# Reading a nanobody interface, swap by swap

Our target was a type II toxin-antitoxin system RelE/ParE family toxin from Dietzia.

Target sequence: MDVEYATKKLERTCNSSRLLKKEFGAPAGKAVEKRIVQLRTADCMDDLKYVTGKWHEMSGDLKGEWAAHLTPNWRIVVVPVGNDAVQVVRIEDYH

Starting nanobody, numbered sequentially along the chain: QVQLVESGGGLVQAGGSLRLSCAASGSTDSIFRMGWYRQAPGKQRDFLAVILVVGNTNYADSVKGRFTISRDNAKNTAYLQMNSLKVEDTAVYYCAALLAGLGRLDYWGQGTQVTVSS

This is the structural model for those sequences.
């Protein structure tokens, strides 16, 4: 899928191994890189159930958003855009 | 910083229609989704509808088919069209915006009263 970013700051950060490490530390930064490769390789969201990261559709008022684990405390959140693209919207610590 | 202002609330008879507006101002470029919620006296705040900047929508089952969320990206404004209103739709209606980026950052409006009379 084509990978888009909701903000220029997300795009710049996610496309730089150095900025990812600076922002999130080495383990989470490397996990972000891996999740983006998974998104780029997949043809649709359903393909992600066969890769690591526990990709899942979120629930409640967040239904339509998808998340994967980065570390025990961090997740990446994306949304499908049509049938052939996905947008990265948040990288967040979760409770 | 984002500020949200709801408008279009008021008194309406059961079976009637009402359109709410939520105008966003400030640093609006990072708004990823806008949504509508309501709170009746003595009750929890309920989710109603959400629209993503990419156009996807989601509705609570209780309003599906009666309420429609839409967005004008040029105006940074979300709308809630409410049809076939019932007395149980009486509440304060809130707009919320969720920003894209690092962390989760929500902004809320002050609310607008909707009163449905029989």
């Amino acid at each position: 899928m084509d990978v888009e970013y909701a903000t220029k700051k997300l795009e710049r950060t996610c496309n730089s191994s150095r900025l990812l490490k600076k922002e999130f530390g080495a383990p989470a930064g490397k996990a972000v890189e891996k999740r983006i490769v998974q998104l780029r390789t997949a043809d649709c969201m359903d393909d992600l159930k066969y890769v690591t990261g526990k990709w899942h559709e979120m629930s409640g008022d967040l239904k339509g958003e998808w998340a994967a684990h980065l570390t025990p405390n961090w997740r990446i959140v994306v949304v499908p855009v049509g049938n052939d693209a996905v947008q990265v919207v948040r990288i967040e610590d979760y409770h | 910083q984002v500020q949200l202002v709801e408008s279009g609330g008021g008194l309406v008879q059961a079976g009637g229609s009402l359109r709410l507006s939520c105008a966003a101002s400030g640093s609006t470029d990072s708004i990823f989704r806008m949504g509508w919620y309501r709170q009746a006296p003595g009750k929890q705040r309920d989710f109603l509808a959400v629209i993503l900047v990419v156009g996807n929508t989601n509705y609570a089952d209780s309003v599906k088919g009666r309420f429609t969320i839409s967005r004008d990206n040029a105006k940074n404004t979300a709308y809630l069209q409410m049809n076939s209103l019932k007395v149980e739709d009486t509440a304060v209606y809130y707009c919320a915006a969720l920003l894209a980026g690092l962390g989760r950052l929500d902004y809320w409006g002050q609310g607008t009263q909707v009163t449905v009379s029989s």

Nothing was measured in a lab: the structures were predicted, and each effect was judged from a model's assessment of the interface.

## 1. L102F

We began in the binder's CDR3 loop with L102F. Leu102 lay against Lys9, Leu10, Glu23 and Phe24, on the target's helices.

The swap was predicted to strengthen binding, and this design became the parent, the one to build on and compare against. Phe102 kept those neighbours and added target Thr13. Its broad ring probably covered this partly hydrophobic patch more fully.

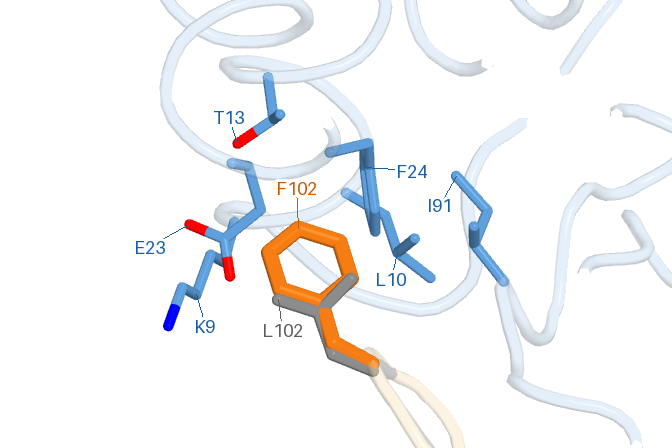
L102F, with the old side chain gray, the new one orange, and target Lys9, Leu10, Thr13, Glu23, Phe24 and Ile91 blue. Throughout, dashed lines are the polar contacts of just the one model drawn; only those that persist from model to model count as bonds in the text.

## 2. F32H, F102L and R104S

Next, F32H, F102L and R104S came together. In CDR1, Phe32 touched target Glu65, Val89 and Arg90. In CDR3, Phe102 covered the helical patch, and Arg104 sat near the target's similarly charged Arg75.

The design was predicted to bind far worse and was dropped. His32 hydrogen-bonded to target Glu65, Ser104 to target Glu92, and Leu102 reached the same residues as the ring had. Lost hydrophobic bulk may have outweighed the new bonds, but we could not blame any one swap.

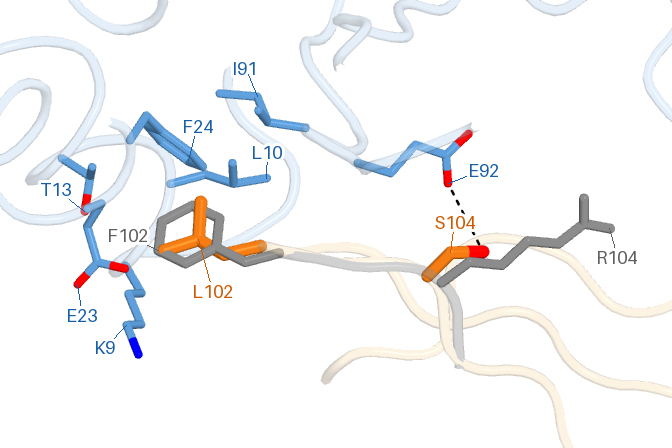
F102L and R104S, with target Lys9, Leu10, Thr13, Phe24 and Glu92.

## 3. V50T and V54F

Over in CDR2, the swaps were V50T and V54F. Val50 only grazed target Asp61, while Val54 rested on target Val81.

By the model, this design was more likely to bind, and both swaps were carried forward. Thr50 settled against Asp61 and hydrogen-bonded to its backbone, while Phe54 spread across the target's strands at Val79, Val81 and Gln87. Binder Arg33 also traded its Asp61 salt bridge for contacts with target Leu62, Lys63 and Glu65. The hydroxyl, the larger hydrophobic surface or both could have helped.

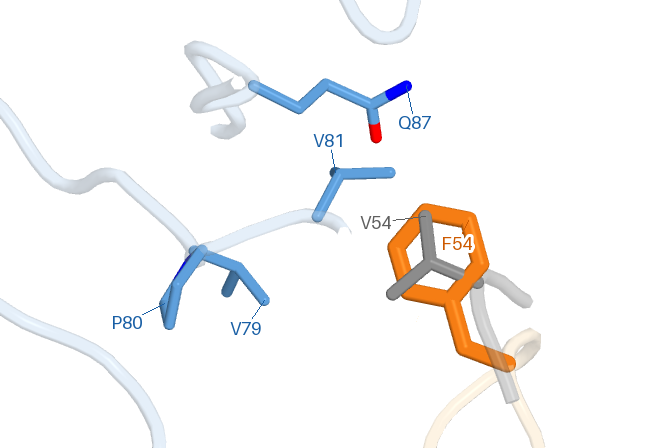
V54F beside target Val79, Pro80, Val81 and Gln87.

## 4. F102E

F102E put an acid in place of the binder's ring on target Lys9, Leu10, Thr13, Glu23 and Phe24.

Predicted binding weakened sharply, so Phe102 stayed. Glu102 made a salt bridge with Lys9 and a hydrogen bond with Thr13, but it lost Leu10 and approached the negative Glu23. Repulsion, plus the cost of stripping water from a charge, plausibly exceeded what those bonds repaid.

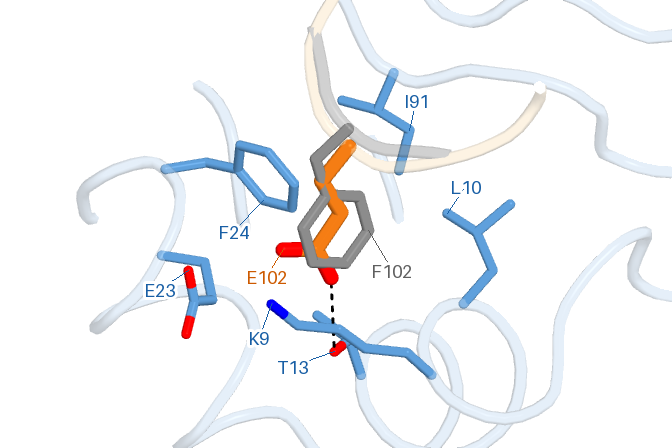
F102E among target Lys9, Leu10, Thr13, Glu23 and Phe24.

## 5. S30Q and R33F

S30Q and R33F took us back to CDR1. Ser30 brushed target Thr7. Arg33 hydrogen-bonded to the backbone of target Asp61, Leu62 and Lys63, and formed a salt bridge with Glu65.

The model made this design far less likely to bind, and we kept the parent. It could not place the binder reliably, so there were no new contacts to read. A rigid ring may have fitted badly against that loop, though Gln30 could also have contributed.

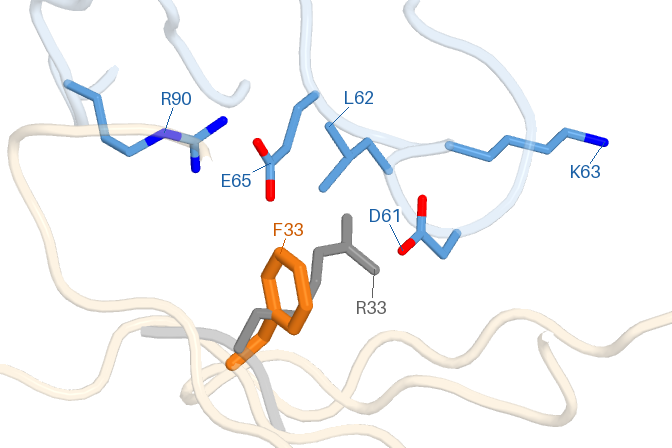
R33F laid onto the parent's pose, near target Asp61, Leu62, Lys63, Glu65 and Arg90.

## 6. L52Y

L52Y enlarged a CDR2 residue that had only skimmed target Glu65 and Val79.

It was predicted to weaken binding greatly and was set aside. Tyr52 pressed against Glu65 and hydrogen-bonded to it. Meanwhile, binder Arg33 regained its salt bridge to target Asp61 but lost its Lys63 backbone bond and its close fit against Leu62 and Glu65. The ring seemed to have crowded its neighbour.

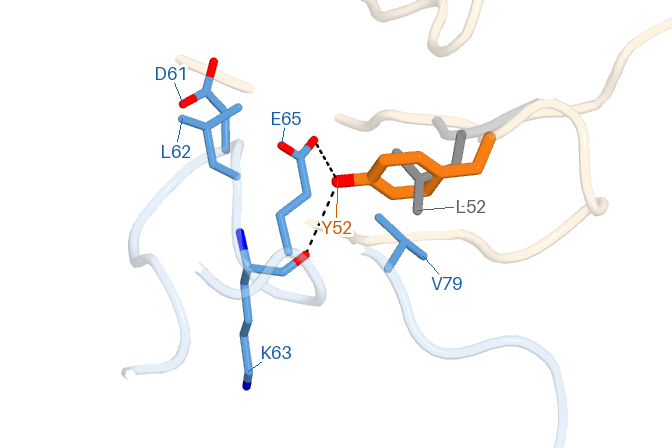
L52Y with target Asp61, Leu62, Lys63, Glu65 and Val79.

## 7. L105V

L105V shortened a CDR3 residue that had no lasting contact with the target.

This design was predicted to bind better and became the parent. Val105 made no lasting contact either, so the contacts did not explain the gain. An effect on the loop's shape was one possibility.

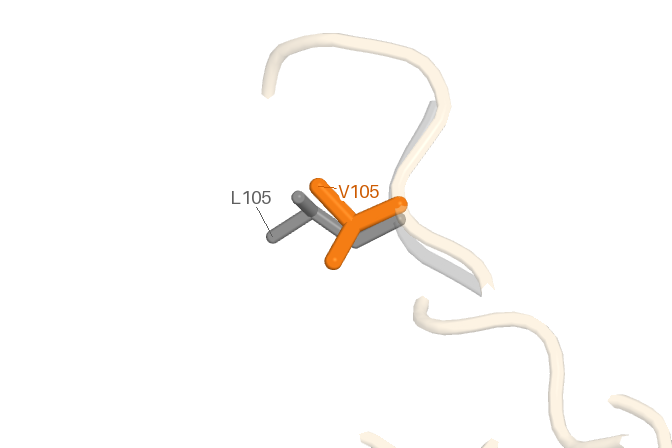
L105V, with no target residue close enough to be drawn.

## 8. L52N

L52N put a small polar amide in CDR2, where leucine lightly touched target Glu65 and Val79.

Predicted binding was essentially unchanged, and the parent stood. Asn52 found no regular partner, while binder Arg33 and Thr50 lost their bonds to the backbone of target Lys63 and Asp61, respectively. Apparently the leucine contributed little, and this position tolerated polarity more readily than a large ring.

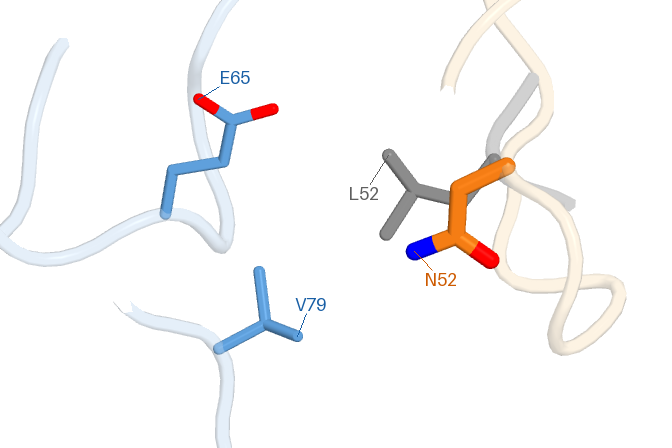
L52N near target Glu65 and Val79.

## 9. L98Q

Then came L98Q in CDR3, where Leu98 leaned on target Arg90.

The design was predicted to bind worse, so leucine remained. Gln98 still lay against Arg90 and added a hydrogen bond to it, but binder Arg33 lost its bond to target Lys63, and Thr50 sat less snugly on target Asp61. Arginine has a hydrocarbon stem beneath its charged tip, and leucine may have suited that stem better.

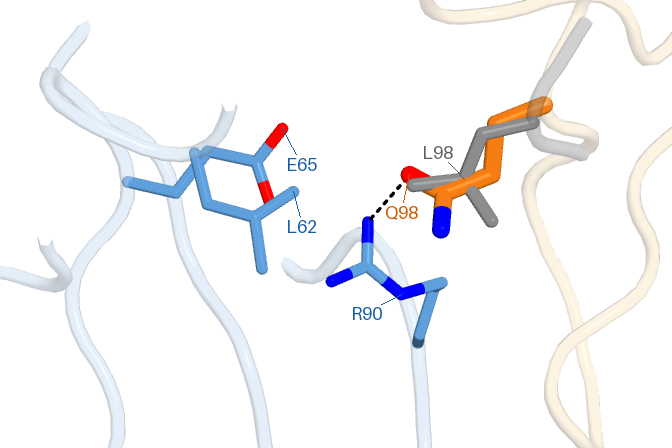
L98Q with target Leu62, Glu65 and Arg90.

## 10. S30N, R33L and L52N

This design combined S30N, R33L and L52N. The binder's Ser30 and Leu52 made only glancing contacts, whereas Arg33 had backbone bonds to target Asp61 and Lys63 and a salt bridge to Glu65.

Together, the swaps were predicted to strengthen binding, and all entered the parent. Asn30 rested on target Thr7, Leu33 just reached Asp61, Leu62 and Glu65, and Asn52 grazed Val79. So the arginine's polar network was dispensable here. Closer contact with Thr7, or no longer having to bury a charge, might have helped, but neither was tested alone.

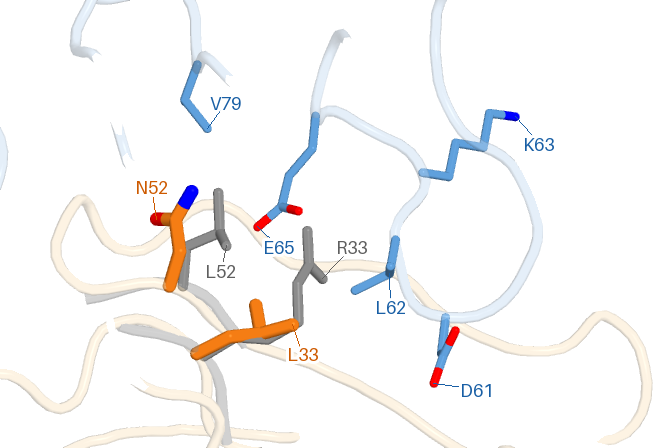
R33L and L52N beside target Asp61, Leu62, Lys63, Glu65 and Val79.

## 11. F102P

With F102P, we returned to the CDR3 ring that covered the target's helical patch around Leu10 and Phe24.

The design was much less likely to bind, by the model, and was discarded. No dependable arrangement of the complex emerged. Proline removed the ring and restricted the backbone, which may have disturbed the flanking Gly101 and Gly103. In the parent, Gly101 made backbone hydrogen bonds with target Val89 and Ile91, and Gly103 with Ile91.

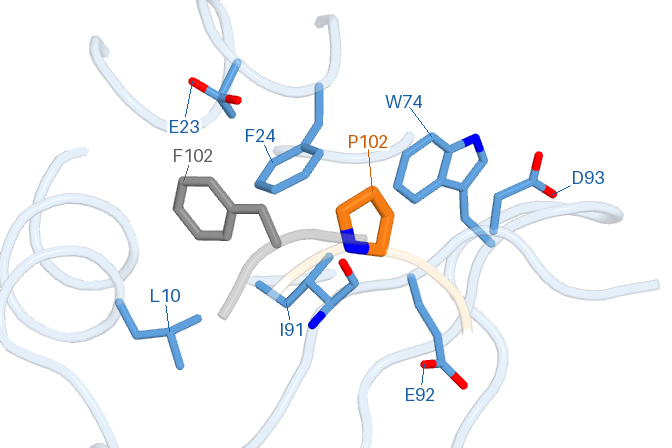
F102P laid onto the parent's pose, near target Leu10, Glu23, Phe24, Trp74 and Ile91.

## 12. T50Q

T50Q lengthened the CDR2 residue that nestled against target Asp61 and bonded to its backbone.

The prediction was for much weaker binding, and Thr50 stayed. Gln50 bonded to the backbone of both Asp61 and Lys63, but no longer sat closely on Asp61, and the binder's framework Phe47 lost contact with target Gly60. A short side chain probably let this loop lie closer.

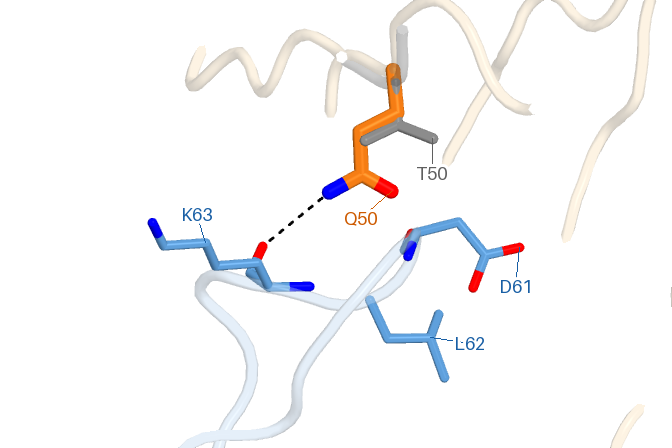
T50Q beside target Asp61, Leu62 and Lys63.

## 13. L98Y

L98Y placed an aromatic ring where the binder's leucine met target Arg90.

This one was predicted to bind far worse and was not kept. Tyr98 hydrogen-bonded to target Asp61 and gave up Arg90. As with glutamine, a new polar bond seemed a poor exchange for leucine's compact, nonpolar fit.

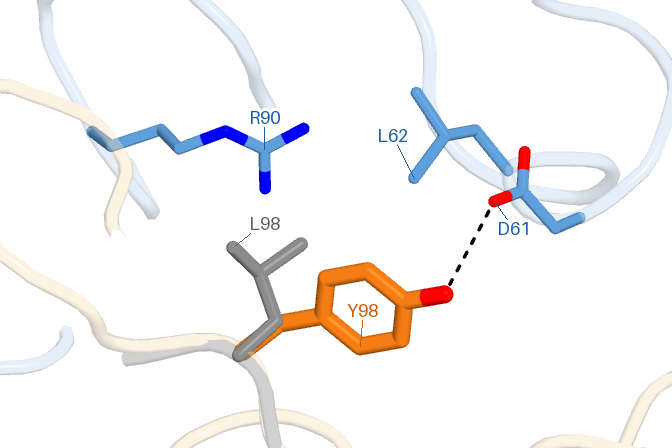
L98Y with target Asp61, Leu62 and Arg90.

## 14. R104G

R104G removed a CDR3 side chain that lay along target Glu92 and close to the positive Arg75.

The swap was predicted to weaken binding severely, leaving the parent in place. Gly104 made only faint contact with target Arg90, Ile91 and Glu92, and the binder shifted on the target. Losing the arginine's reach and loosening the backbone probably cost more than any relief from repulsion.

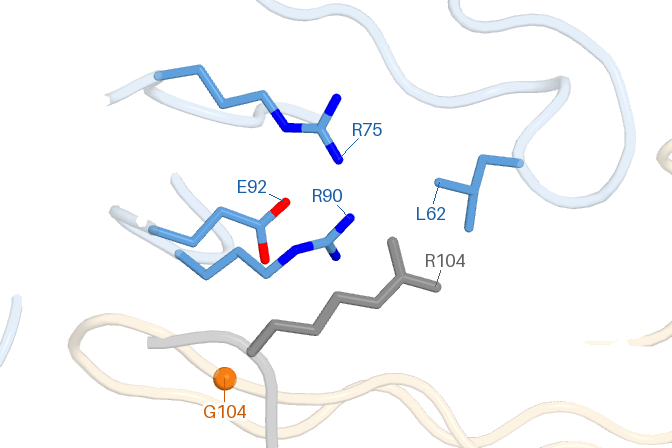
R104G near target Leu62, Arg75, Arg90 and Glu92.

## 15. L33N, N58L and G103L

L33N, N58L and G103L changed each of the binder's CDRs. Leu33 skimmed target Asp61, Leu62 and Glu65, Asn58 bonded to the backbone of target Gly60, and Gly103 paired with the backbone of target Ile91.

By the model, binding became far less likely, and none of the swaps was kept. The binder's placement was too uncertain to interpret. Leu58 could not have made asparagine's side-chain bond, and Leu103 may have obstructed the backbone pairing, but the effects could not be separated.

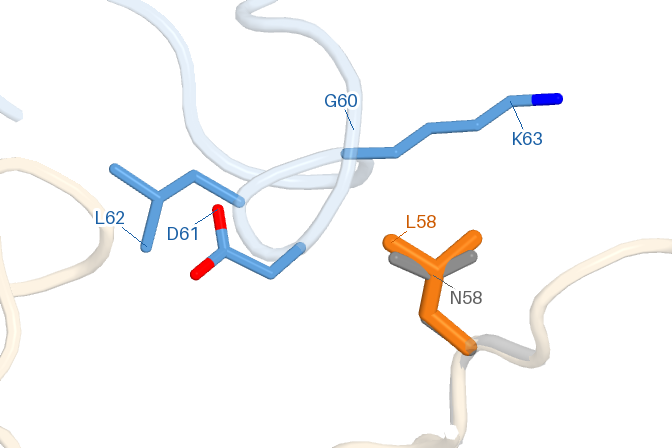
N58L laid onto the parent's pose, beside target Gly60, Asp61, Leu62 and Lys63.

## 16. T50S and R104T

T50S and R104T trimmed the binder's Thr50, which sat on target Asp61, and Arg104, which lay against target Glu92 near Arg75.

The design was predicted to bind much worse, so the parent held. Ser50 kept the backbone bond to Asp61 without the close fit, and Thr104 replaced the arginine's packing with a hydrogen bond to Glu92. Reduced surface contact at either site could have been responsible.

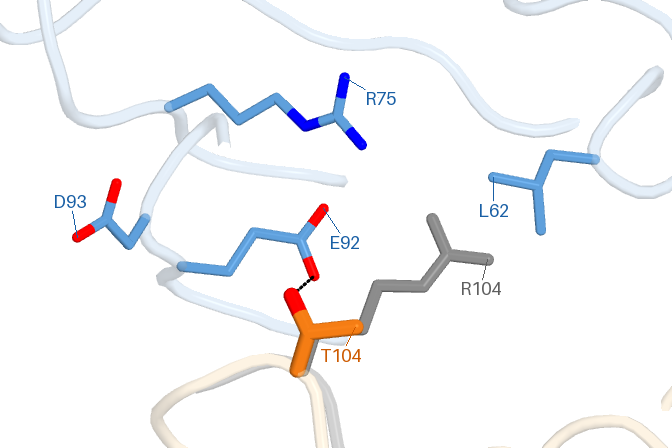
R104T with target Leu62, Arg75, Glu92 and Asp93.

## What this target wanted from a binder

The best design overall was design 10, carrying S30N, R33L, V50T, L52N, V54F, L102F and L105V. It was predicted to bind far better than the starting nanobody, with a confidently modelled interface.

Its sequence: QVQLVESGGGLVQAGGSLRLSCAASGSTDNIFLMGWYRQAPGKQRDFLATINVFGNTNYADSVKGRFTISRDNAKNTAYLQMNSLKVEDTAVYYCAALLAGFGRVDYWGQGTQVTVSS

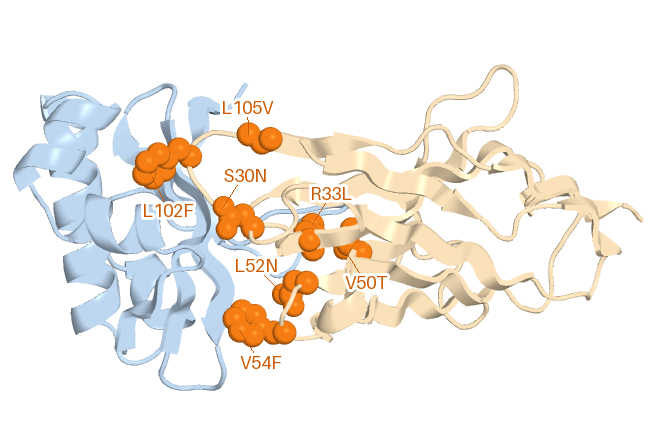
The whole final complex, with the target pale blue, the binder pale orange and side chains that differ from the start as orange spheres.

So what did the predictions favor? At the centre was CDR3, with Gly101 and Gly103 paired to the target strand at Val89 and Ile91, and Ala100 resting on Val89. Around that pairing, they favored an aromatic ring at binder position 102 for the helical patch, a compact hydrophobic residue at 98 against target Arg90, and arginine at 104 along target Glu92, despite nearby Arg75.

The target's Gly60 and Asp61 were held by the binder's framework Tyr37 and Phe47 and by the short hydrogen-bonding Thr50 and Asn58. Binder Phe32 and Phe54 covered the valines on the target's strands, and Asn30 met target Thr7. Leu33 and Asn52 needed little contact. Several of these residues arrived in combination, so their individual worth remained uncertain.

The predictions argued against an acid or proline at binder position 102, tyrosine at 52 or 98, glutamine at 50 or 98, and glycine at 104. Again and again, a design gained a hydrogen bond and was still predicted to bind worse. On this target, the model appeared to favor a new polar contact only when the close fit around it survived.